# Side-chain replacements in a minibinder against a Devosia TonB C-terminal domain-containing protein

Target sequence: MTRLAPLTALAIVALLSPGAEAQEVSQVELEAFVEQVKSCWTIAPADIGSGRSVKLRVALALDGAVTDASVIDPDKSEAAQRLATGAIRAVERCAPYSFSAESYDVWKTLEVDLQP

Starting minibinder sequence: DLSGYAMIFVRVLDPSRPKENGKEQERDYYFLFPLDPNKGLFVVPVGISSEEAKEKFKKYLAQ

Modelled complex:
Amino acid sequence: MTRLAPLTALAIVALLSPGAEAQEVSQVELEAFVEQVKSCWTIAPADIGSGRSVKLRVALALDGAVTDASVIDPDKSEAAQRLATGAIRAVERCAPYSFSAESYDVWKTLEVDLQP
Amino acid sequence: DLSGYAMIFVRVLDPSRPKENGKEQERDYYFLFPLDPNKGLFVVPVGISSEEAKEKFKKYLAQ
């Protein structure tokens, strides 16, 4: 007499940890953003090891498009202005960037400092 | 010295932190790029000194 016992499928509710996908931007997402910017960033030989840097405020739309990229506390020197122009182009050229929509309030505005 | 790398710093809002004076707090991430194309980005741990960051980066490069 062969009976198939009903197997109660224990549904593994591994989805009870929403905190792992909270509103923070993950390190993996930031690494991808930085790698993407780097891939479009042309570093002038004169800037390498110079100690120059540029700070950008980057605004992003939900789809990851750049809506604004502006220099924070711009240096007036010609070398700094050329570095800033190249950095803005790098950020704009490689858009759009991929981030989770759930954390948009975090990554909608980024401050990015680039030091060759 | 850590010659032979580039750095990108990213500052983002950190909603996991309580607001101060009605403003959300921020979190800073530092990414160092070795010139060696076989090495990936190095993420500097939050809240350490620049000297400690340099030492950790040297260890990463030696791996």

The site on this Devosia protein comprised a helical face (Gln27 to Lys38), a strand (Leu110 to Gln115) and nearby loops. The binder's first strand paired with the target strand through backbone hydrogen bonds, while its second lay against the helix. All structures and binding outcomes here were predicted by a model, and none was measured experimentally. Each design was compared with the baseline, the best design up to that point.

## Design 1: Ala6Val, Leu35Arg

Ala6Val with Leu35Arg gave a predicted gain and became the baseline. On the first strand, Val6 kept alanine's contacts with target Trp41 and Pro116 and also reached Lys38 and Ile43. Loop residue Arg35 met target Ile48, whereas leucine had lacked a steady partner. Either addition may have helped.

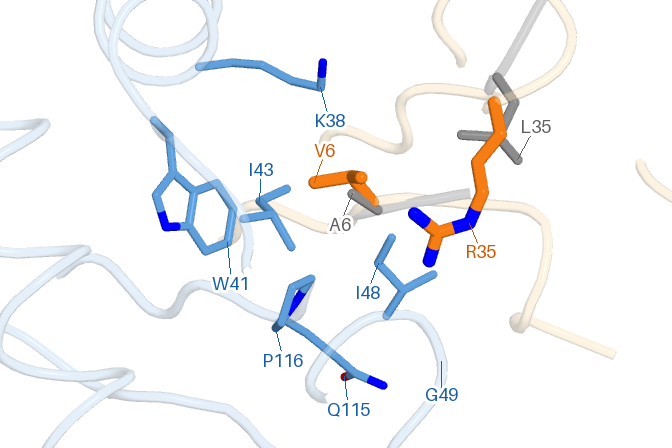
Ala6Val and Leu35Arg near target Trp41, Ile43 and Ile48, with old side chains gray, new ones orange and target residues blue. Dashes in these pictures mark polar contacts in a single prediction; some don't hold up in repeat predictions, and the text doesn't count them.

## Design 2: Phe31Val

Phe31Val was predicted to weaken binding greatly and was discarded. The second-strand ring had covered target Leu30, Glu31 and Val34. With valine, probably too short to span this patch, the model could not place the binder reliably.

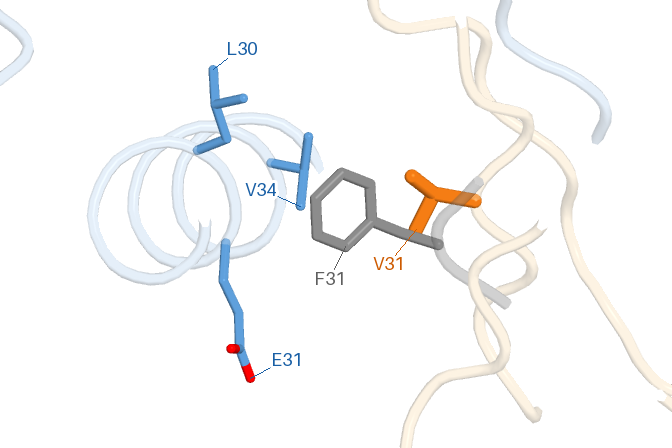
Phe31Val, overlaid on the baseline pose, with target Leu30, Glu31 and Val34.

## Design 3: Arg11Tyr, Arg27Asp

Arg11Tyr and Arg27Asp caused a large predicted loss and were dropped. Arg11 had lain against target Glu111, and Arg27 had formed a salt bridge with target Glu24. No dependable complex emerged, perhaps because two positive charges facing acidic residues were removed.

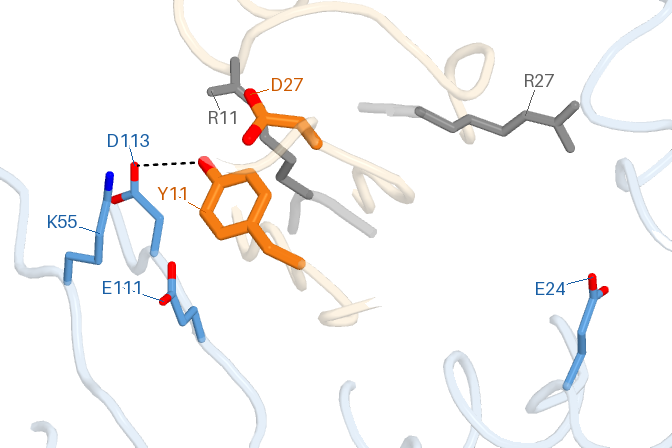
Arg11Tyr and Arg27Asp with target Glu24 and Glu111.

## Design 4: Asp14Gln, Glu26Tyr, Gly40Pro

With Asp14Gln, Glu26Tyr and Gly40Pro, the modelled interaction got stronger, and all were carried forward. Asp14 had put a negative charge beside target Glu24, which neutral glutamine only grazed. Positions 26 and 40 had no steady target contact before or after. Relieved repulsion may have outweighed the loss of Arg27's salt bridge and some Val12 packing.

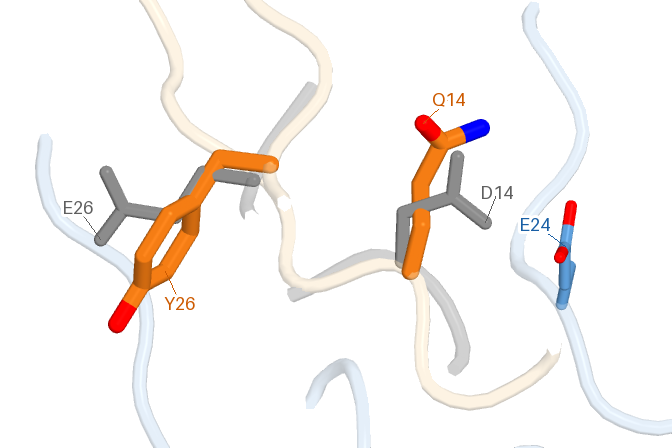
Asp14Gln and Glu26Tyr with target Glu24.

## Design 5: Phe31Val

On the new baseline, Phe31Val was again predicted to be strongly deleterious and was rejected. Removing the ring from target Leu30, Glu31 and Val34 once more left the binding mode unresolved.

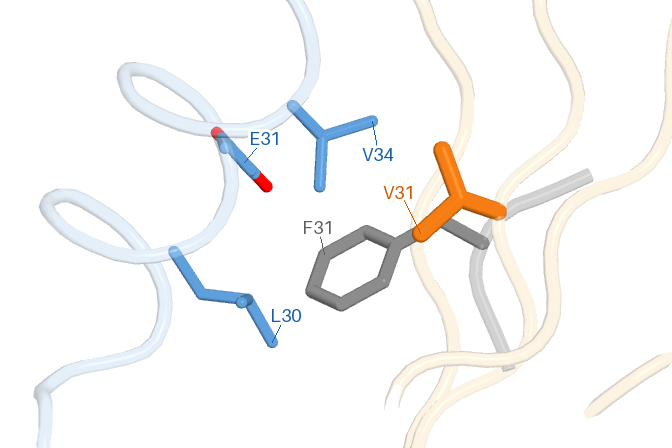
Phe31Val with target Leu30, Glu31 and Val34.

## Design 6: Phe9Met, Arg11Met, Pro15Arg, Tyr29Met

Phe9Met, Arg11Met, Pro15Arg and Tyr29Met made the binder far less likely to bind, by the model, and were not kept. The original residues had met target Asp113, Glu111, Val106 and the Gln27/Leu30 pair, respectively. Exchanging rigid rings for flexible chains may have contributed to the uncertain placement.

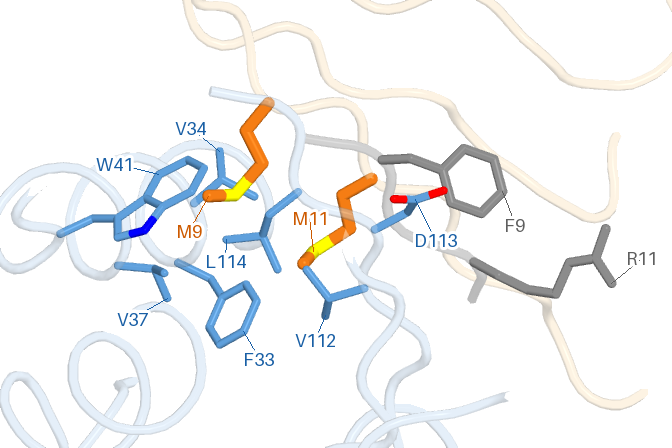
Phe9Met and Arg11Met, overlaid on the baseline pose, near target Val112, Asp113 and Leu114.

## Design 7: Ile8Val, Arg11Phe, Leu13Glu, Phe31Leu

A large predicted loss followed Ile8Val, Arg11Phe, Leu13Glu and Phe31Leu, so the baseline stood. Binder Ile8 and Phe31 had both covered target Val34, Arg11 had paired with Glu111, and Leu13 had brushed Val106. No reliable pose remained, possibly because both side chains over Val34 shrank.

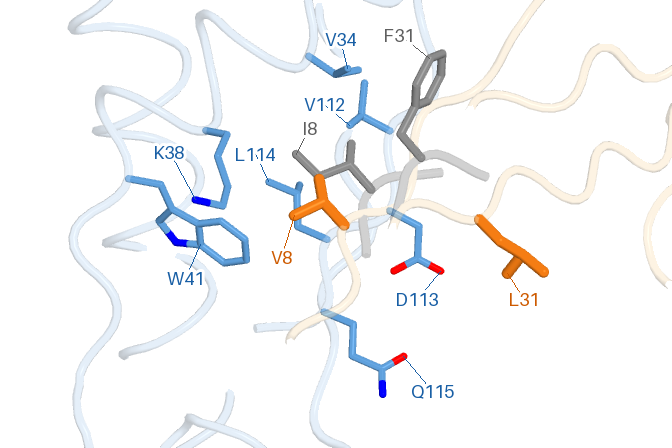
Ile8Val and Phe31Leu, overlaid on the baseline pose, near target Val34 and Leu114.

## Design 8: Ile8Glu, Pro15Ala, Ser16Glu

Ile8Glu, Pro15Ala and Ser16Glu were predicted to weaken binding sharply and were set aside. Ile8 had sat against target Val34 and Leu114, Pro15 against Val106, and Ser16 had hydrogen-bonded to Glu24. The model settled on no clear arrangement; carboxylates would plausibly suit neither the nonpolar patch nor the acidic neighbour.

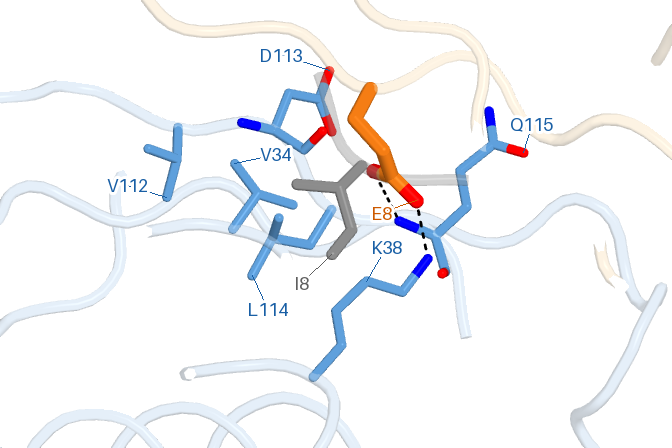
Ile8Glu with target Val34 and Leu114.

## Design 9: Val10Ile

Val10Ile was predicted to be beneficial and entered the baseline. On the first strand, valine had only skimmed the target, whereas isoleucine packed against target Leu30, Phe33, Val34 and Val112. Its extra carbon probably filled nonpolar space, although Arg11's backbone hydrogen bond and Leu41's contact with target Glu31 lapsed.

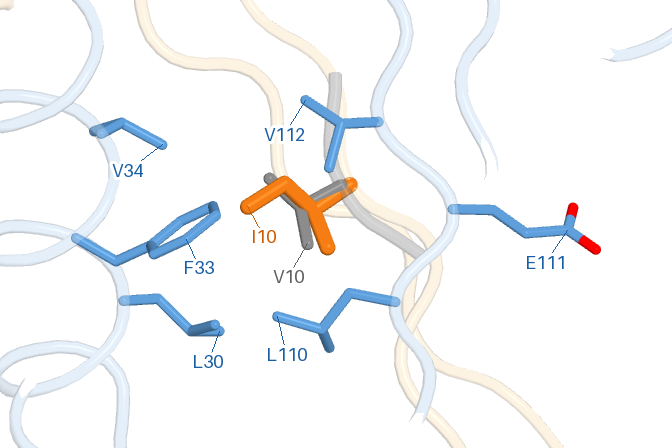
Val10Ile with target Leu30, Phe33, Val34 and Val112.

## Design 10: Phe9Tyr, Pro15Asp, Phe33Tyr, Arg35Lys

The modelled interaction got much weaker with Phe9Tyr, Pro15Asp, Phe33Tyr and Arg35Lys, and none was retained. Binder Phe9 had contacted target Asp113, Phe33 the helix, and Arg35 Ile48. Pro15 had touched target Glu24, which aspartate might repel, but without a trustworthy pose the cause stayed uncertain.

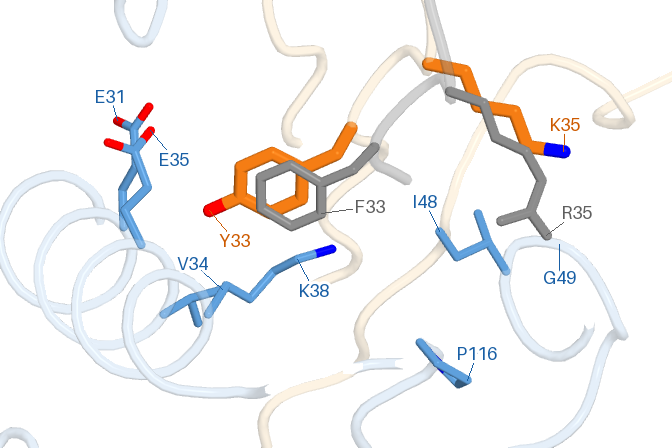
Phe33Tyr and Arg35Lys with target Glu35, Lys38 and Ile48.

## Design 11: Gln14Asp

The reversion Gln14Asp produced a predicted loss, so glutamine stayed. Aspartate again put like charges together at target Glu24. Arg11's backbone bond and Arg27's salt bridge returned without compensating, supporting repulsion as the explanation.

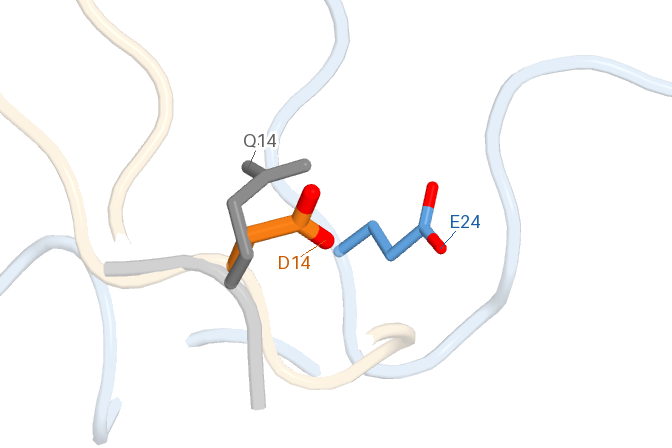
Gln14Asp beside target Glu24.

## Design 12: Val6Phe, Ile10Val, Phe33Tyr, Arg35Pro

Val6Phe, Ile10Val, Phe33Tyr and Arg35Pro were predicted to be highly deleterious and were discarded. Phe6 added a contact with target Gln115, and Tyr33 hydrogen-bonded to the backbone of target Glu35. However, Val10 packed loosely, Pro35 lost target Ile48, and binder Pro15 and Ser16 lost packing on target Glu24. These changes did not single out a cause.

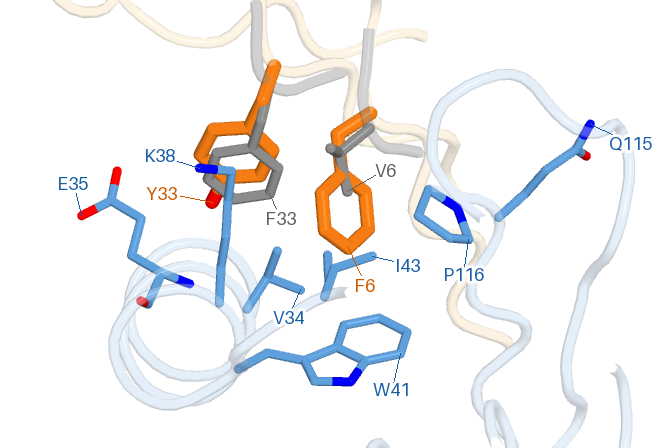
Val6Phe and Phe33Tyr with target Glu35, Trp41 and Gln115.

## Design 13: Val6Thr, Met7Val, Ile8Val, Phe33Tyr

By the model, Val6Thr, Met7Val, Ile8Val and Phe33Tyr made binding much less likely, leaving the baseline unchanged. The original residues had packed against target Trp41, Gln115, Leu114 and Lys38, respectively, among others. Smaller or more polar side chains along the first strand may explain why no convincing complex was found.

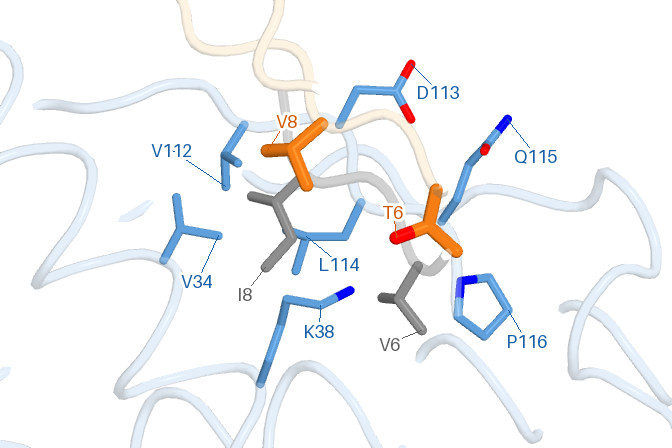
Ile8Val and Val6Thr near target Val34, Leu114 and Pro116.

## Design 14: Ile10Val, Lys19Glu, Glu24Pro, Lys39Arg

Ile10Val, Lys19Glu, Glu24Pro and Lys39Arg were predicted to strengthen binding and formed the next baseline. Val10 gave up isoleucine's close packing, and the three loop positions had no steady target contact in either form. Binder Arg11 regained its backbone bond and packing with target Glu111, while Gln14 took over from Ser16 against target Glu24. The contacts did not reveal which replacement helped.

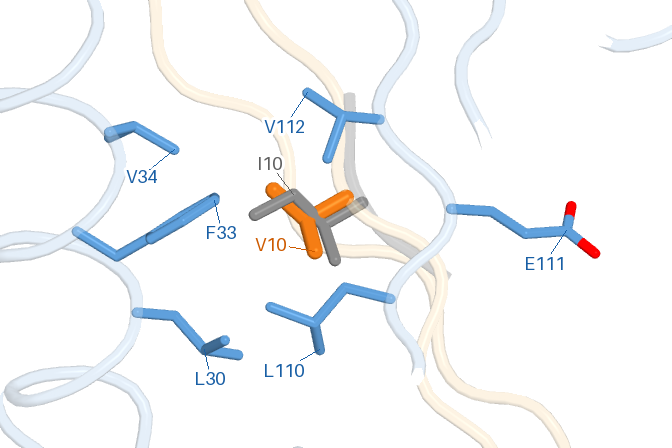
Ile10Val with target Leu30, Phe33, Val34 and Val112.

## Design 15: Pro34Asp

Pro34Asp weakened the modelled interaction and was not adopted. Neither residue steadily touched the target from this second-strand position. Binder Ile8 lost target Leu114 while Phe9 gained Gln115, suggesting an indirect effect, perhaps through backbone shape.

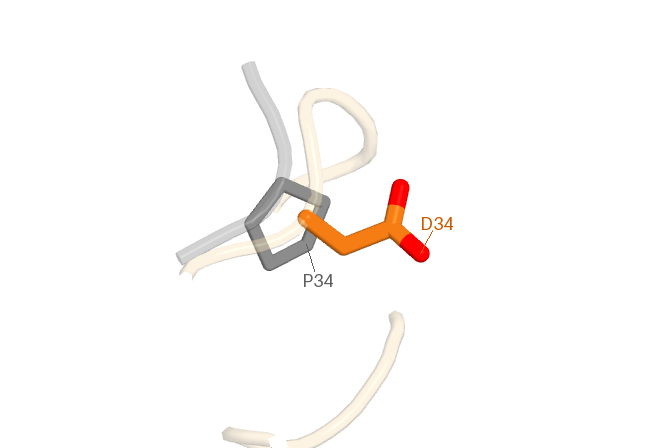
Pro34Asp, with no target residue close enough to be drawn.

## Design 16: Gln14Asn, Phe31Leu

Gln14Asn with Phe31Leu brought a large predicted loss and was rejected. Gln14 had packed on target Glu24 and hydrogen-bonded to the Val25 backbone, and Phe31 had covered the helix. Both replacements shortened the reach, which may account for the undetermined pose.

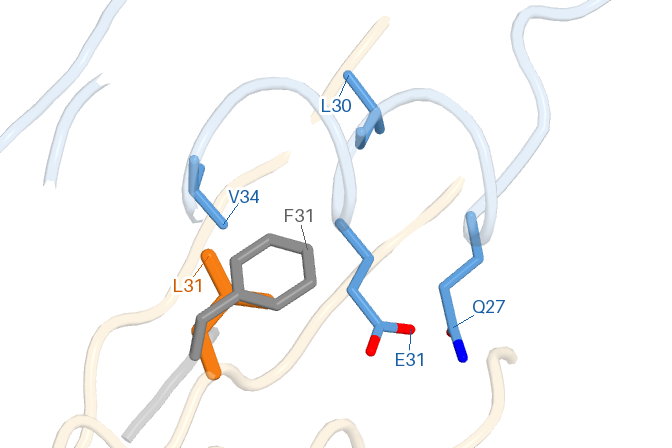
Phe31Leu, overlaid on the baseline pose, with target Leu30, Glu31 and Val34.

## Design 17: Val6Met, Met7Leu, Leu13Val, Arg35Tyr

Val6Met, Met7Leu, Leu13Val and Arg35Tyr were predicted to weaken binding substantially and were dropped. Met6 lost target Ile43, and Leu7 kept its backbone bond to Gln115 but not the packing. Val13 still only brushed target Val106, while Tyr35 added Pro116. The binder shifted and Gln14 lost its contacts, which may have outweighed that addition.

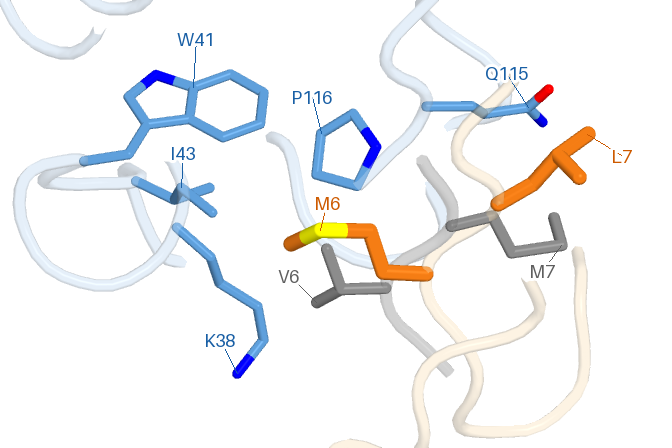
Val6Met and Met7Leu with target Trp41, Ile43 and Gln115.

## Design 18: Leu13Val, Gln14Leu, Arg17Lys, Leu41Glu

With Leu13Val, Gln14Leu, Arg17Lys and Leu41Glu, the modelled interaction became far weaker, and the baseline was kept. Position 13 remained marginal. Leu14 lost the hydrogen bond to target Val25, Lys17 lost the salt bridge to Glu24, and Glu41 brought negative charge near Glu35, where leucine had packed. New Ile8 packing and a restored Arg27 salt bridge apparently could not compensate.

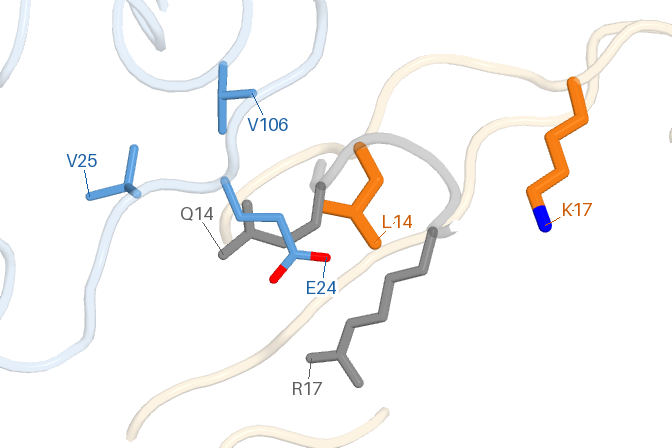
Gln14Leu and Arg17Lys near target Glu24 and Val25.

## Final design and target preferences

Design 14 was the best overall, with a confidently modelled interface and a large predicted gain over the start. It carried Ala6Val, Asp14Gln, Lys19Glu, Glu24Pro, Glu26Tyr, Leu35Arg, Lys39Arg and Gly40Pro.

Final sequence: DLSGYVMIFVRVLQPSRPEENGKPQYRDYYFLFPRDPNRPLFVVPVGISSEEAKEKFKKYLAQ

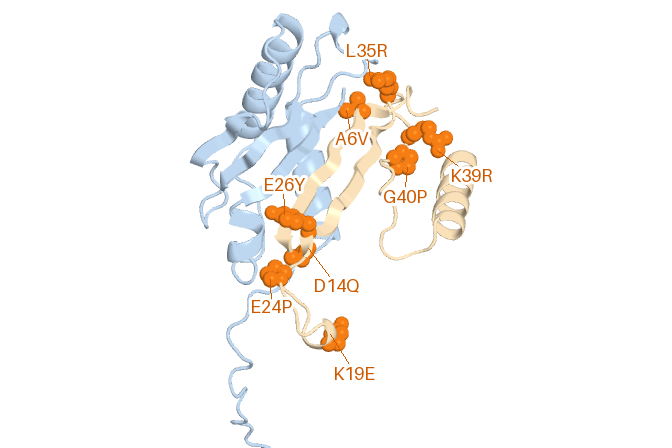
The final complex, with the target pale blue, the binder pale orange and side chains differing from the start as orange spheres.

The predictions favored a binder strand paired with target Gln115, Asp113 and Glu111 through Met7, Phe9 and Arg11, with nonpolar Val6 and Ile8 beside target Trp41 and Leu114. Binder Phe31 and Phe33 covered the helix, and Arg35 reached Ile48. Near target Glu24, the preferred design offered neutral Gln14, compact Pro15 and positive Arg17.

Single replacements supported a large ring at binder position 31, glutamine over aspartate at 14 and proline over aspartate at 34. Isoleucine improved on valine at 10 when changed alone, although the best design had valine. The other preferences rested on grouped replacements and were less certain. Overall, the predictions argued against shrinking the side chains over target Val34 and against placing acidic residues beside target Glu24 or, more tentatively, Glu35.